Changes to an antibody Fv against a PIN domain-containing protein

The target was a PIN domain-containing protein from the DPANN group: MTSYYVDTCIYLNLWKKEVDESGNKLWESAKNFFEKAENEEAIIYYSGFLLKELIFLLTTEEYLQKKELFDSSLNFKKTILSKEEYELAKSISKANKQLSFYDVIHILLAKKTNSILVTRDRILIQLSKDYSVEARKPEDL

The starting Fv, with its heavy (HC) and light (LC) chains each numbered sequentially: VH: EVQLEESGGGLVTPGGSLRLSCAASGYTVSSGKFSWVRQTPEKRLEWVAFINTILGYTSYPDTVKGRFTISRDDAKNTLYLQMSSLQSEDTAMYYCTRHKGKVDVYWGRGTTLTVSS VL: QAVVTQESALTTSPGETVTLTCRSSTGAVANVKSVNWVQEKPDHLFTGLIGATNKRQAGVPVRFSGSLIGGKAALTITGAQTEDEAIYFCALQYSTHWVFGGGTKLTVL

A model of the two together, with the target as the first chain:
Amino acid sequence: MTSYYVDTCIYLNLWKKEVDESGNKLWESAKNFFEKAENEEAIIYYSGFLLKELIFLLTTEEYLQKKELFDSSLNFKKTILSKEEYELAKSISKANKQLSFYDVIHILLAKKTNSILVTRDRILIQLSKDYSVEARKPEDL
Amino acid sequence: EVQLEESGGGLVTPGGSLRLSCAASGYTVSSGKFSWVRQTPEKRLEWVAFINTILGYTSYPDTVKGRFTISRDDAKNTLYLQMSSLQSEDTAMYYCTRHKGKVDVYWGRGTTLTVSS
Amino acid sequence: QAVVTQESALTTSPGETVTLTCRSSTGAVANVKSVNWVQEKPDHLFTGLIGATNKRQAGVPVRFSGSLIGGKAALTITGAQTEDEAIYFCALQYSTHWVFGGGTKLTVL
């Protein structure tokens, strides 16, 4: 059974109907990924930290509407960062300036759940290898 | 609090088309999971359409795939079931359902479709 | 493809405990994502009772409980009441699709 940990940007690709500078429909790639994951009966992990990012990036009304996805879906499962993992994330973030604190948390939670990290951030994809985490763009799955 | 009101049922000849509506109140159709379920004259329940409006994902059983389409109008806060190439086997009471959380499923009162010559 | 089987009819009396079962042709019900139980009363009134296999829907009396027994799903009514006379359907959720059982007519005499 395949499991995924989906980065915040992929949800925004879908919900904000995002298109890149070259005209590629990022929203369509995200939609196709979620359809594939549903058809595979895959598990999609999320976390309180991912929800915090969504709170900052969406209006309150938008967040409450989108949160229903996580609350009502049996294939979406919450994963929790331990205190030890939190402290590790702080250390990694300080040592590696290319990764934000939240990026490191996403890596650690993808590792904890043995999930493919789904993201579009090229630096996050490259550096996830250093932590034994496979990271891929939605269109590469 | 959670209310679903189906409409648009009626009598249709075989091969015909009809669109059912499900008006929602107390929440928005743009942000949830919904299904259409029918009860045949033999009292069997059959799932016929599903939509996750948050992800835009839809699903159908093979018996109606290609003939039935679930959709929505966010401005009217309404779900639809567009049905075409109707056959006598599609005669049923059609219900709109909403999934809330991982446990709760709310049902409307249904609307009747009869396919007869 | 799965055929979901329920007892066609059961009879009980007020105050008695009755258990309705739901089984799948494709194996143990424990392998599905979720089991739901739905009550149909006269006038085509459908009310959800149990979701996520064993969780009561909001507002459902505590006498209703869901469980897994011997590879089957079960709905138990502890202390049945006359208003519990109804048809009860189970629904097995596999992913984004549902398979309903044929329904059990419960008579309370």

All structures and outcomes here are a model's predictions, not laboratory measurements.

The first change was HC G56E, in CDR-H2, where the glycine only grazed the target's Lys31. Predicted affinity increased, and the variant became the template. The glutamate formed a salt bridge with the target's Lys17, probably supplying a complementary charge where glycine had little to offer.

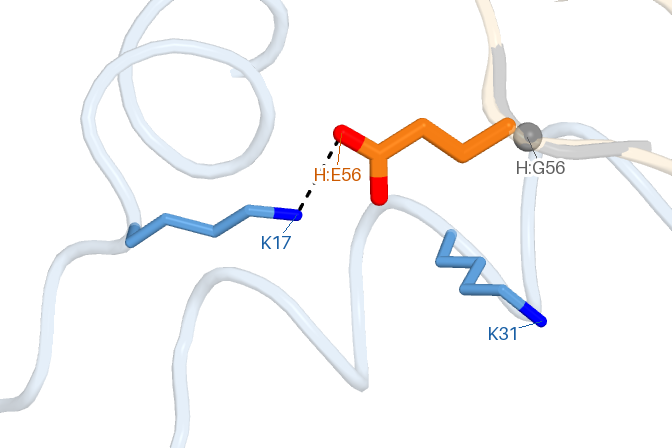
HC G56E near Lys17 and Lys31, with the old side chain in gray, the new one in orange and target residues in blue. Here and below, any dashes link polar atoms that lie close in one sampled model; the discussion ignores those that don't recur across predictions.

HC S31K replaced a CDR-H1 serine that lay against the target's Gln65 and hydrogen-bonded to its backbone. The variant was predicted to bind far worse. It could not be placed reliably on the target, so the cause is uncertain, but a long, charged side chain may not fit so close to that backbone.

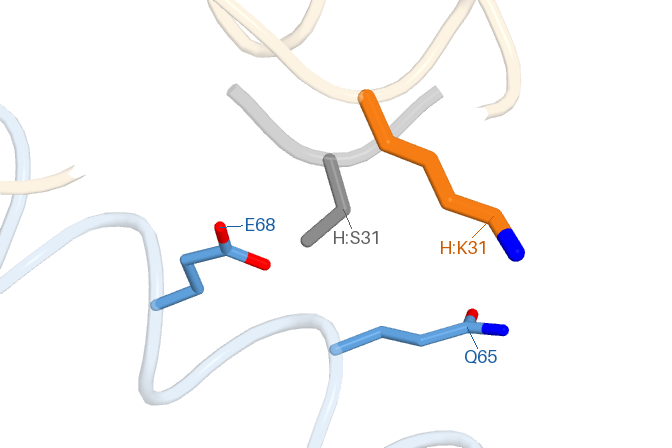
HC S31K with target residues Gln65 and Glu68.

In CDR-H3, HC G101L added a side chain where glycine had brushed the target's Glu68, Asp71 and Ser72. This variant ranked far lower than the template. No dependable binding geometry emerged. Leucine may have crowded this polar patch or denied the loop a conformation that needs glycine.

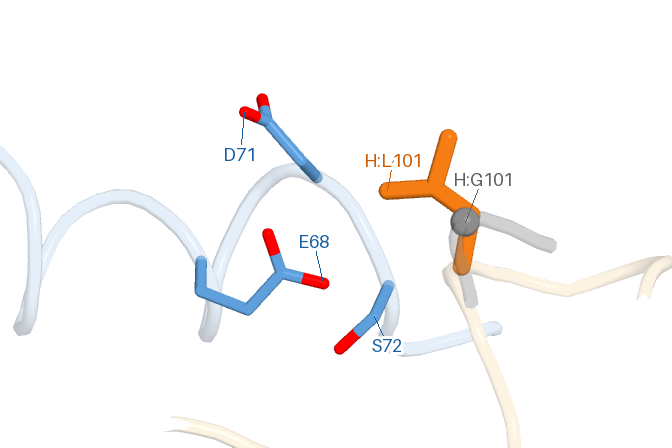
HC G101L, laid onto the template's pose, with target residues Glu68, Asp71 and Ser72.

HC H99P changed a CDR-H3 histidine with no consistent target contact. The result was expected to be a stronger binder and became the template. Proline made no consistent contact either, but the interface shifted around it. HC Lys33 gained a hydrogen bond to the target's Ser73, HC Arg98 formed a salt bridge with Glu68, and HC Tyr57 switched its hydrogen bond from Asn39 to Glu38, while HC Ser31 lost its bond to Gln65. Proline may have helped indirectly by restraining the loop.

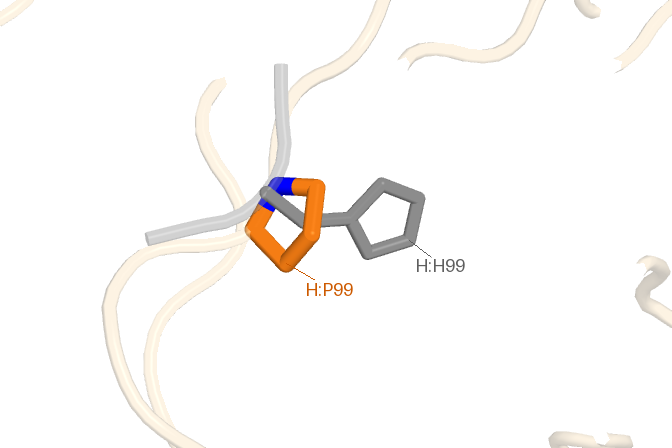
HC H99P, with no target residue near enough to be drawn.

LC H97Y altered a CDR-L3 histidine that only skimmed the target's Glu41. Predicted affinity was essentially unchanged, and the template was kept. Tyrosine made the same marginal contact, suggesting that neither ring contributed much.

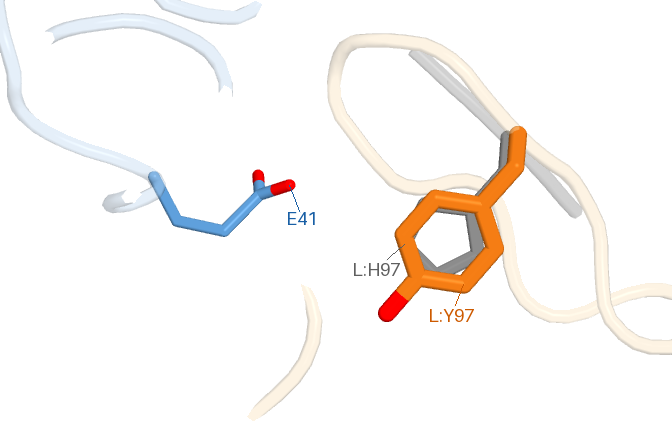
LC H97Y beside the target's Glu41.

HC L55K exchanged a CDR-H2 leucine nestled among the target's Leu14, Phe34, Leu69 and Phe76. The variant was expected to be a far weaker binder, and its position on the target was left unresolved. A likely reason is that lysine would have to give up water around its charge to enter this hydrophobic pocket, with little in return.

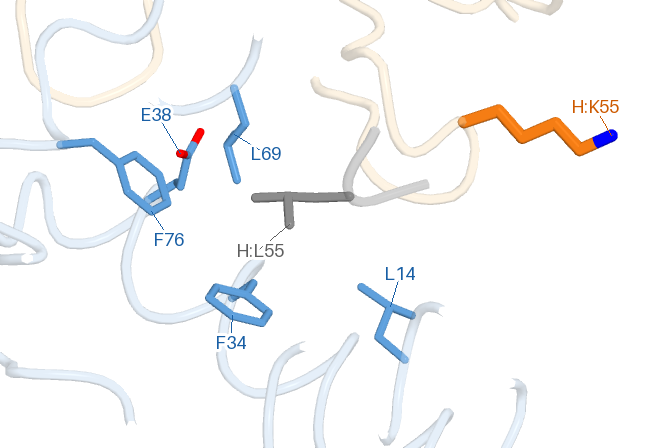
HC L55K, laid onto the template's pose, with target residues Leu14, Phe34, Glu38, Leu69 and Phe76.

LC S95Y replaced a CDR-L3 serine that touched the target's Glu38 and hydrogen-bonded to Glu41 through both backbone and side chain. It ranked lower. Tyrosine spread over Glu38, Glu41, Leu74 and Asn75 and bonded to the Glu41 backbone. However, HC Gly101 and HC Lys102 lost hydrogen bonds to Ser72 and Ser73, and LC Tyr94 left Glu41. The ring seems to have won its contacts at its neighbors' expense.

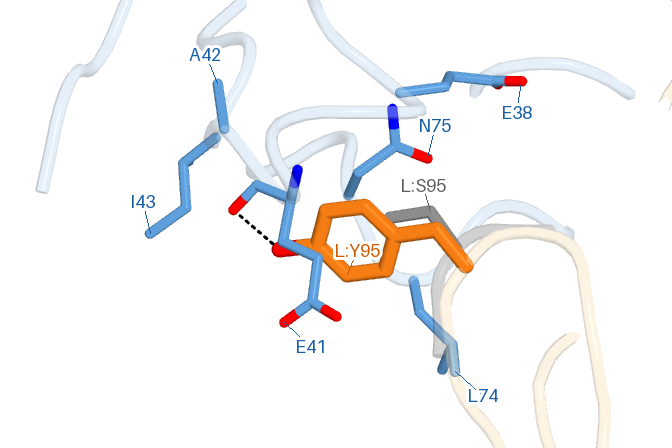
LC S95Y with target residues including Glu38, Glu41, Leu74 and Asn75.

HC I54A shortened a CDR-H2 isoleucine that rested on the target's Trp15, Lys66, Glu68 and Leu69, with a backbone hydrogen bond to Trp15. Predicted affinity decreased. Alanine kept that bond, but its packing was limited to Leu69, and polar contacts elsewhere were reshuffled. The lost nonpolar surface was the likeliest cost.

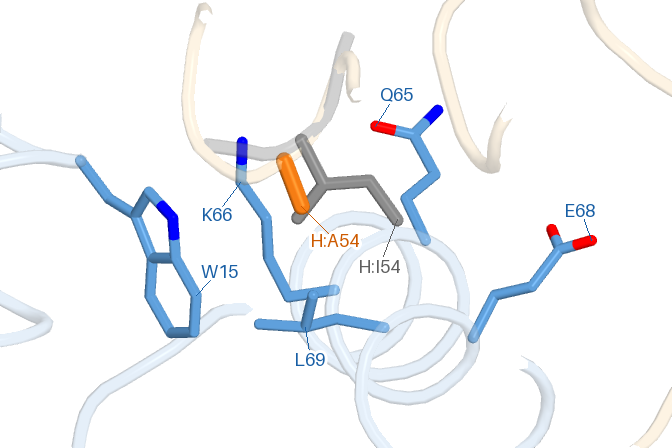
HC I54A with target residues Trp15, Gln65, Lys66, Glu68 and Leu69.

HC K102A trimmed a CDR-H3 lysine that ran along the target's Asp71, Ser72 and Leu74 and hydrogen-bonded to the backbone of Ser73 and Phe76. The variant was predicted to bind worse. Alanine scarcely reached Asp71 and Ser72, and HC Gly101 lost its bond to Ser72, although LC Lys33 gained contact with Glu41. Lysine probably suited this spot because its long stem could pack while its amino group reached backbone carbonyls.

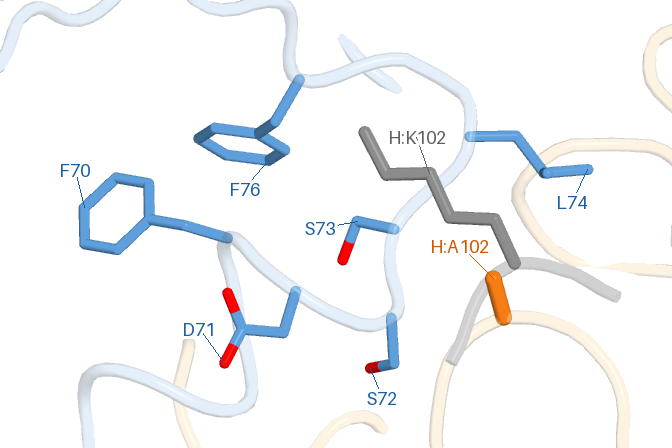
HC K102A with the target's Phe70 to Leu74 and Phe76.

LC S95H returned to the serine that touched the target's Glu38 and bonded to Glu41. This variant ranked below the template. Histidine bonded to the Glu38 backbone and lay against Glu41, Ala42 and Asn75, but the serine's bonds to Glu41 were gone. As with tyrosine, HC Gly101 lost its bond to Ser72, so a ring here may disturb how CDR-H3 sits.

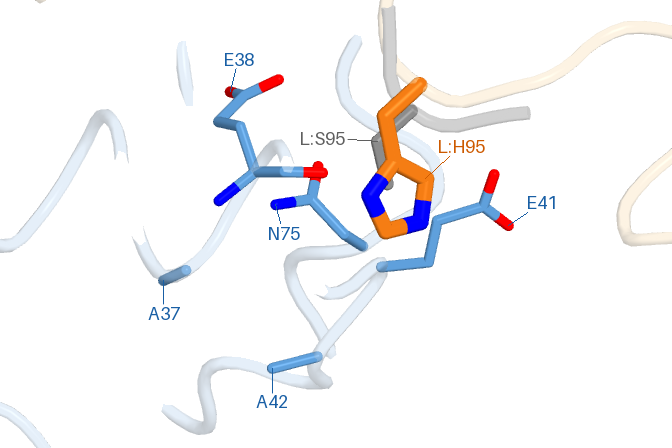
LC S95H with target residues including Glu38, Glu41, Ala42 and Asn75.

HC K33L changed the CDR-H1 lysine that hydrogen-bonded to the target's Ser73. Predicted affinity increased sharply, and this became the template. Leucine simply leaned against Ser73. HC Ser31 regained its bond to Gln65, HC Tyr57 switched back from Glu38 to Asn39, and HC Lys102 added a bond to the Phe70 backbone, while some packing against Ser72 and Glu38 was lost. These shifts do not clearly explain so large a gain. Perhaps enclosing a charge had cost more than its hydrogen bond repaid.

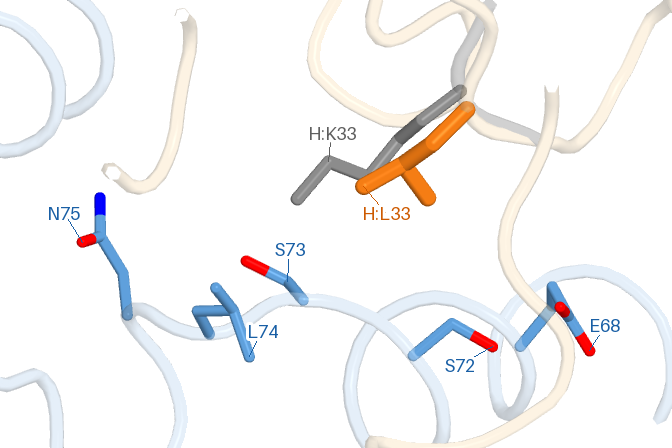
HC K33L with target residues Glu68, Ser72, Ser73, Leu74 and Asn75.

LC V35I enlarged a CDR-L1 valine that had no lasting contact with the target. The variant ranked about level and was not carried forward. Isoleucine also stayed clear of the target, so the extra carbon presumably had nothing to add.

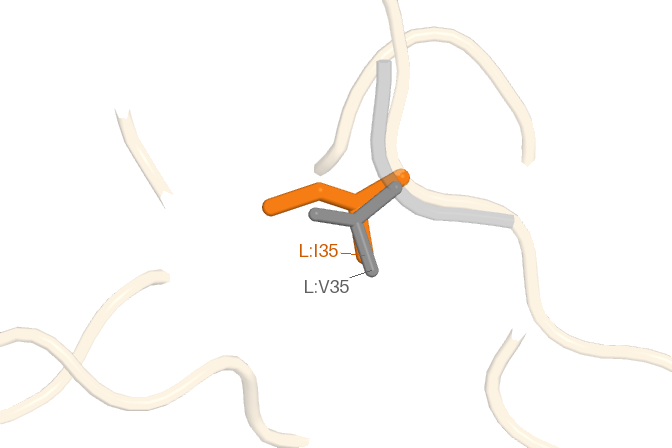
LC V35I, with no target residue within drawing range.

HC N52Y replaced a CDR-H2 asparagine that hydrogen-bonded to the target's Glu38. It was predicted to bind much worse. Tyrosine contacted Glu38 and Ser73 and bonded to Ser73 instead, while LC Ser95 and LC Thr96 lost their packing against Asn75 and Glu38. The bulky ring may have both sacrificed a useful bond and pushed CDR-L3 out of place.

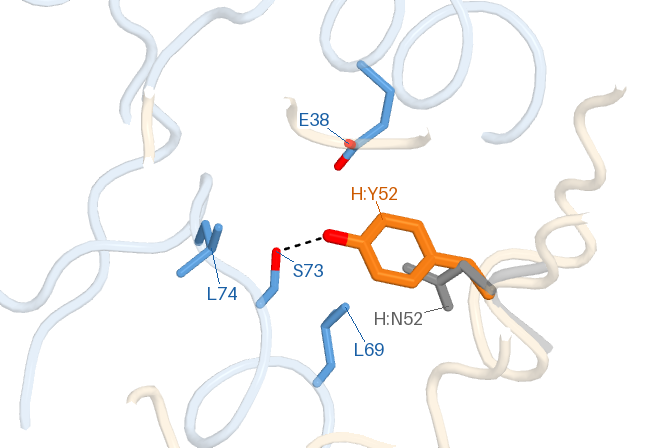
HC N52Y with target residues Glu38, Leu69, Ser73 and Leu74.

HC S31A removed the hydroxyl from the serine that touched the target's Gln65 and bonded to its backbone. Predicted affinity held about steady, and the template stayed. Alanine still lay against Gln65 without the bond. Taken with the lysine result, this suggested that small size mattered more here than hydrogen bonding.

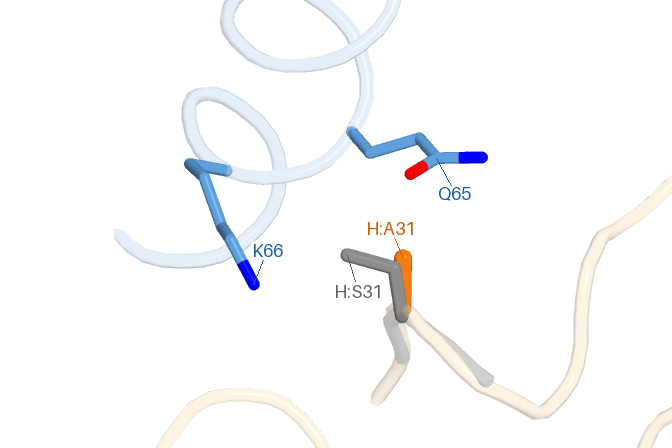
HC S31A beside the target's Gln65 and Lys66.

HC L55F put an aromatic ring in place of the leucine, which now contacted the target's Phe34, Glu38, Leu69 and Phe76. The variant ranked much lower. Phenylalanine reached Leu14, Phe34, Leu69 and Phe76, but HC Ile54 lost its backbone bond to Trp15 and LC Ser95 its packing against Asn75. With lysine also disfavored, the pocket appeared to need the right shape as well as hydrophobicity, and the ring may have propped the loop away.

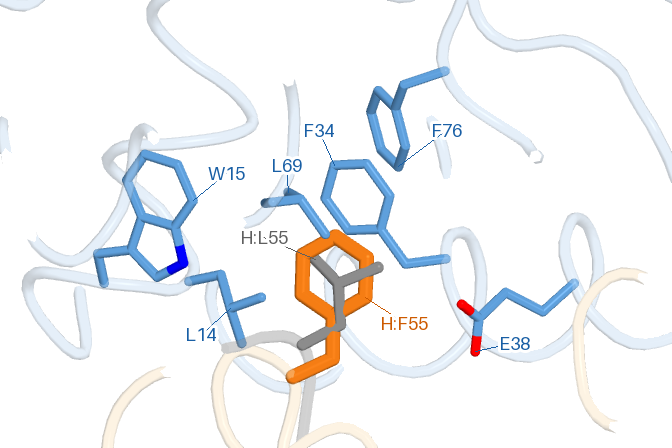
HC L55F with target residues Leu14, Trp15, Phe34, Glu38, Leu69 and Phe76.

HC G101I replaced the glycine whose backbone now hydrogen-bonded to the target's Ser72. Predicted affinity decreased steeply. As with leucine, the variant found no trustworthy placement. Both results fit a loop that approaches too closely, or turns too tightly, for a bulky side chain.

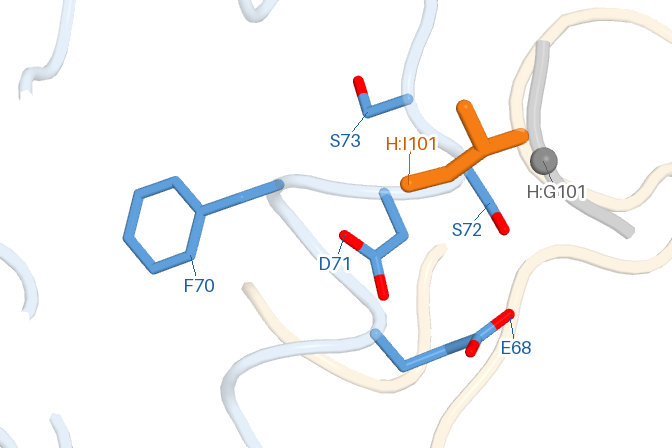
HC G101I, laid onto the template's pose, with the target's Glu68 and Phe70 to Ser73.

HC I54L swapped in an isomer of the isoleucine that bonded to the target's Trp15 and lay on Trp15, Lys66, Glu68 and Leu69. The variant was expected to bind about as well, and the template was retained. Leucine kept the backbone bond and all the packing except that with Trp15, while HC Ser31 lost its bond to Gln65. Given the alanine result, aliphatic bulk seemed more important than exact branching.

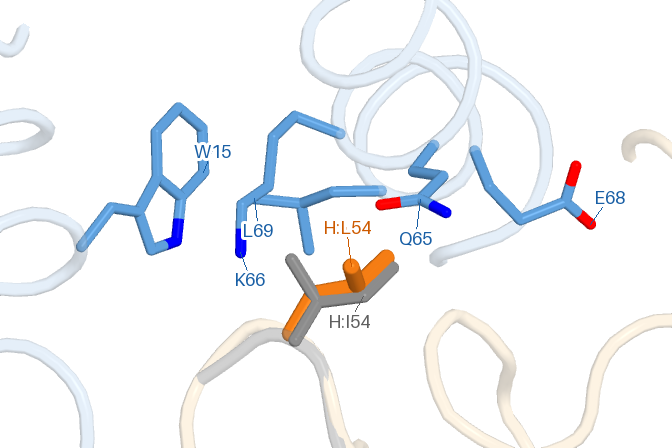
HC I54L with target residues Trp15, Gln65, Lys66, Glu68 and Leu69.

The best design overall carried HC K33L/G56E/H99P. It ranked far higher than the start, and its interface was predicted with confidence: VH: EVQLEESGGGLVTPGGSLRLSCAASGYTVSSGLFSWVRQTPEKRLEWVAFINTILEYTSYPDTVKGRFTISRDDAKNTLYLQMSSLQSEDTAMYYCTRPKGKVDVYWGRGTTLTVSS VL: QAVVTQESALTTSPGETVTLTCRSSTGAVANVKSVNWVQEKPDHLFTGLIGATNKRQAGVPVRFSGSLIGGKAALTITGAQTEDEAIYFCALQYSTHWVFGGGTKLTVL

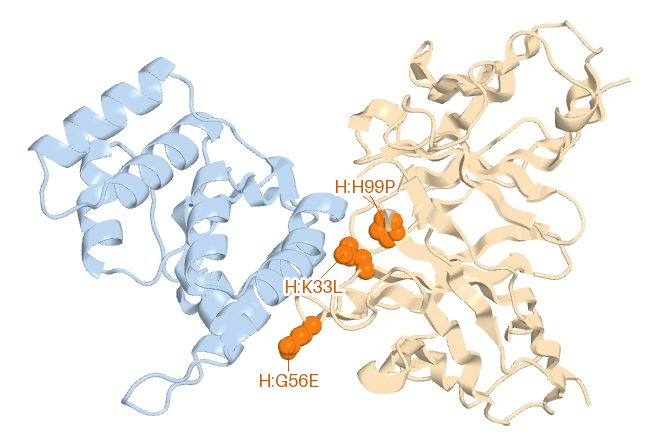
The final complex, with the target in pale blue, the binder in pale orange and the changed side chains as orange spheres.

Against this target, the predictions favored an aliphatic anchor in CDR-H2: isoleucine or leucine at HC 54 against Leu69 and its neighbors, and leucine at HC 55 in the pocket of Phe34, Leu69 and Phe76. Around it they favored glutamate at HC 56 for Lys17, asparagine at HC 52 for Glu38, and serine at LC 95 for Glu41. Along the target's Phe70 to Phe76 stretch, they preferred glycine at HC 101, lysine at HC 102 and leucine rather than lysine at HC 33, with proline at HC 99 probably shaping the loop. HC Tyr27, HC Tyr57, HC Arg98 and LC Lys33 also contacted the target but were never varied.

The predictions disfavored lysine or phenylalanine at HC 55, rings at HC 52 or LC 95, bulk at HC 101, lysine in place of a small residue at HC 31, and trimming HC 54 or HC 102 to alanine.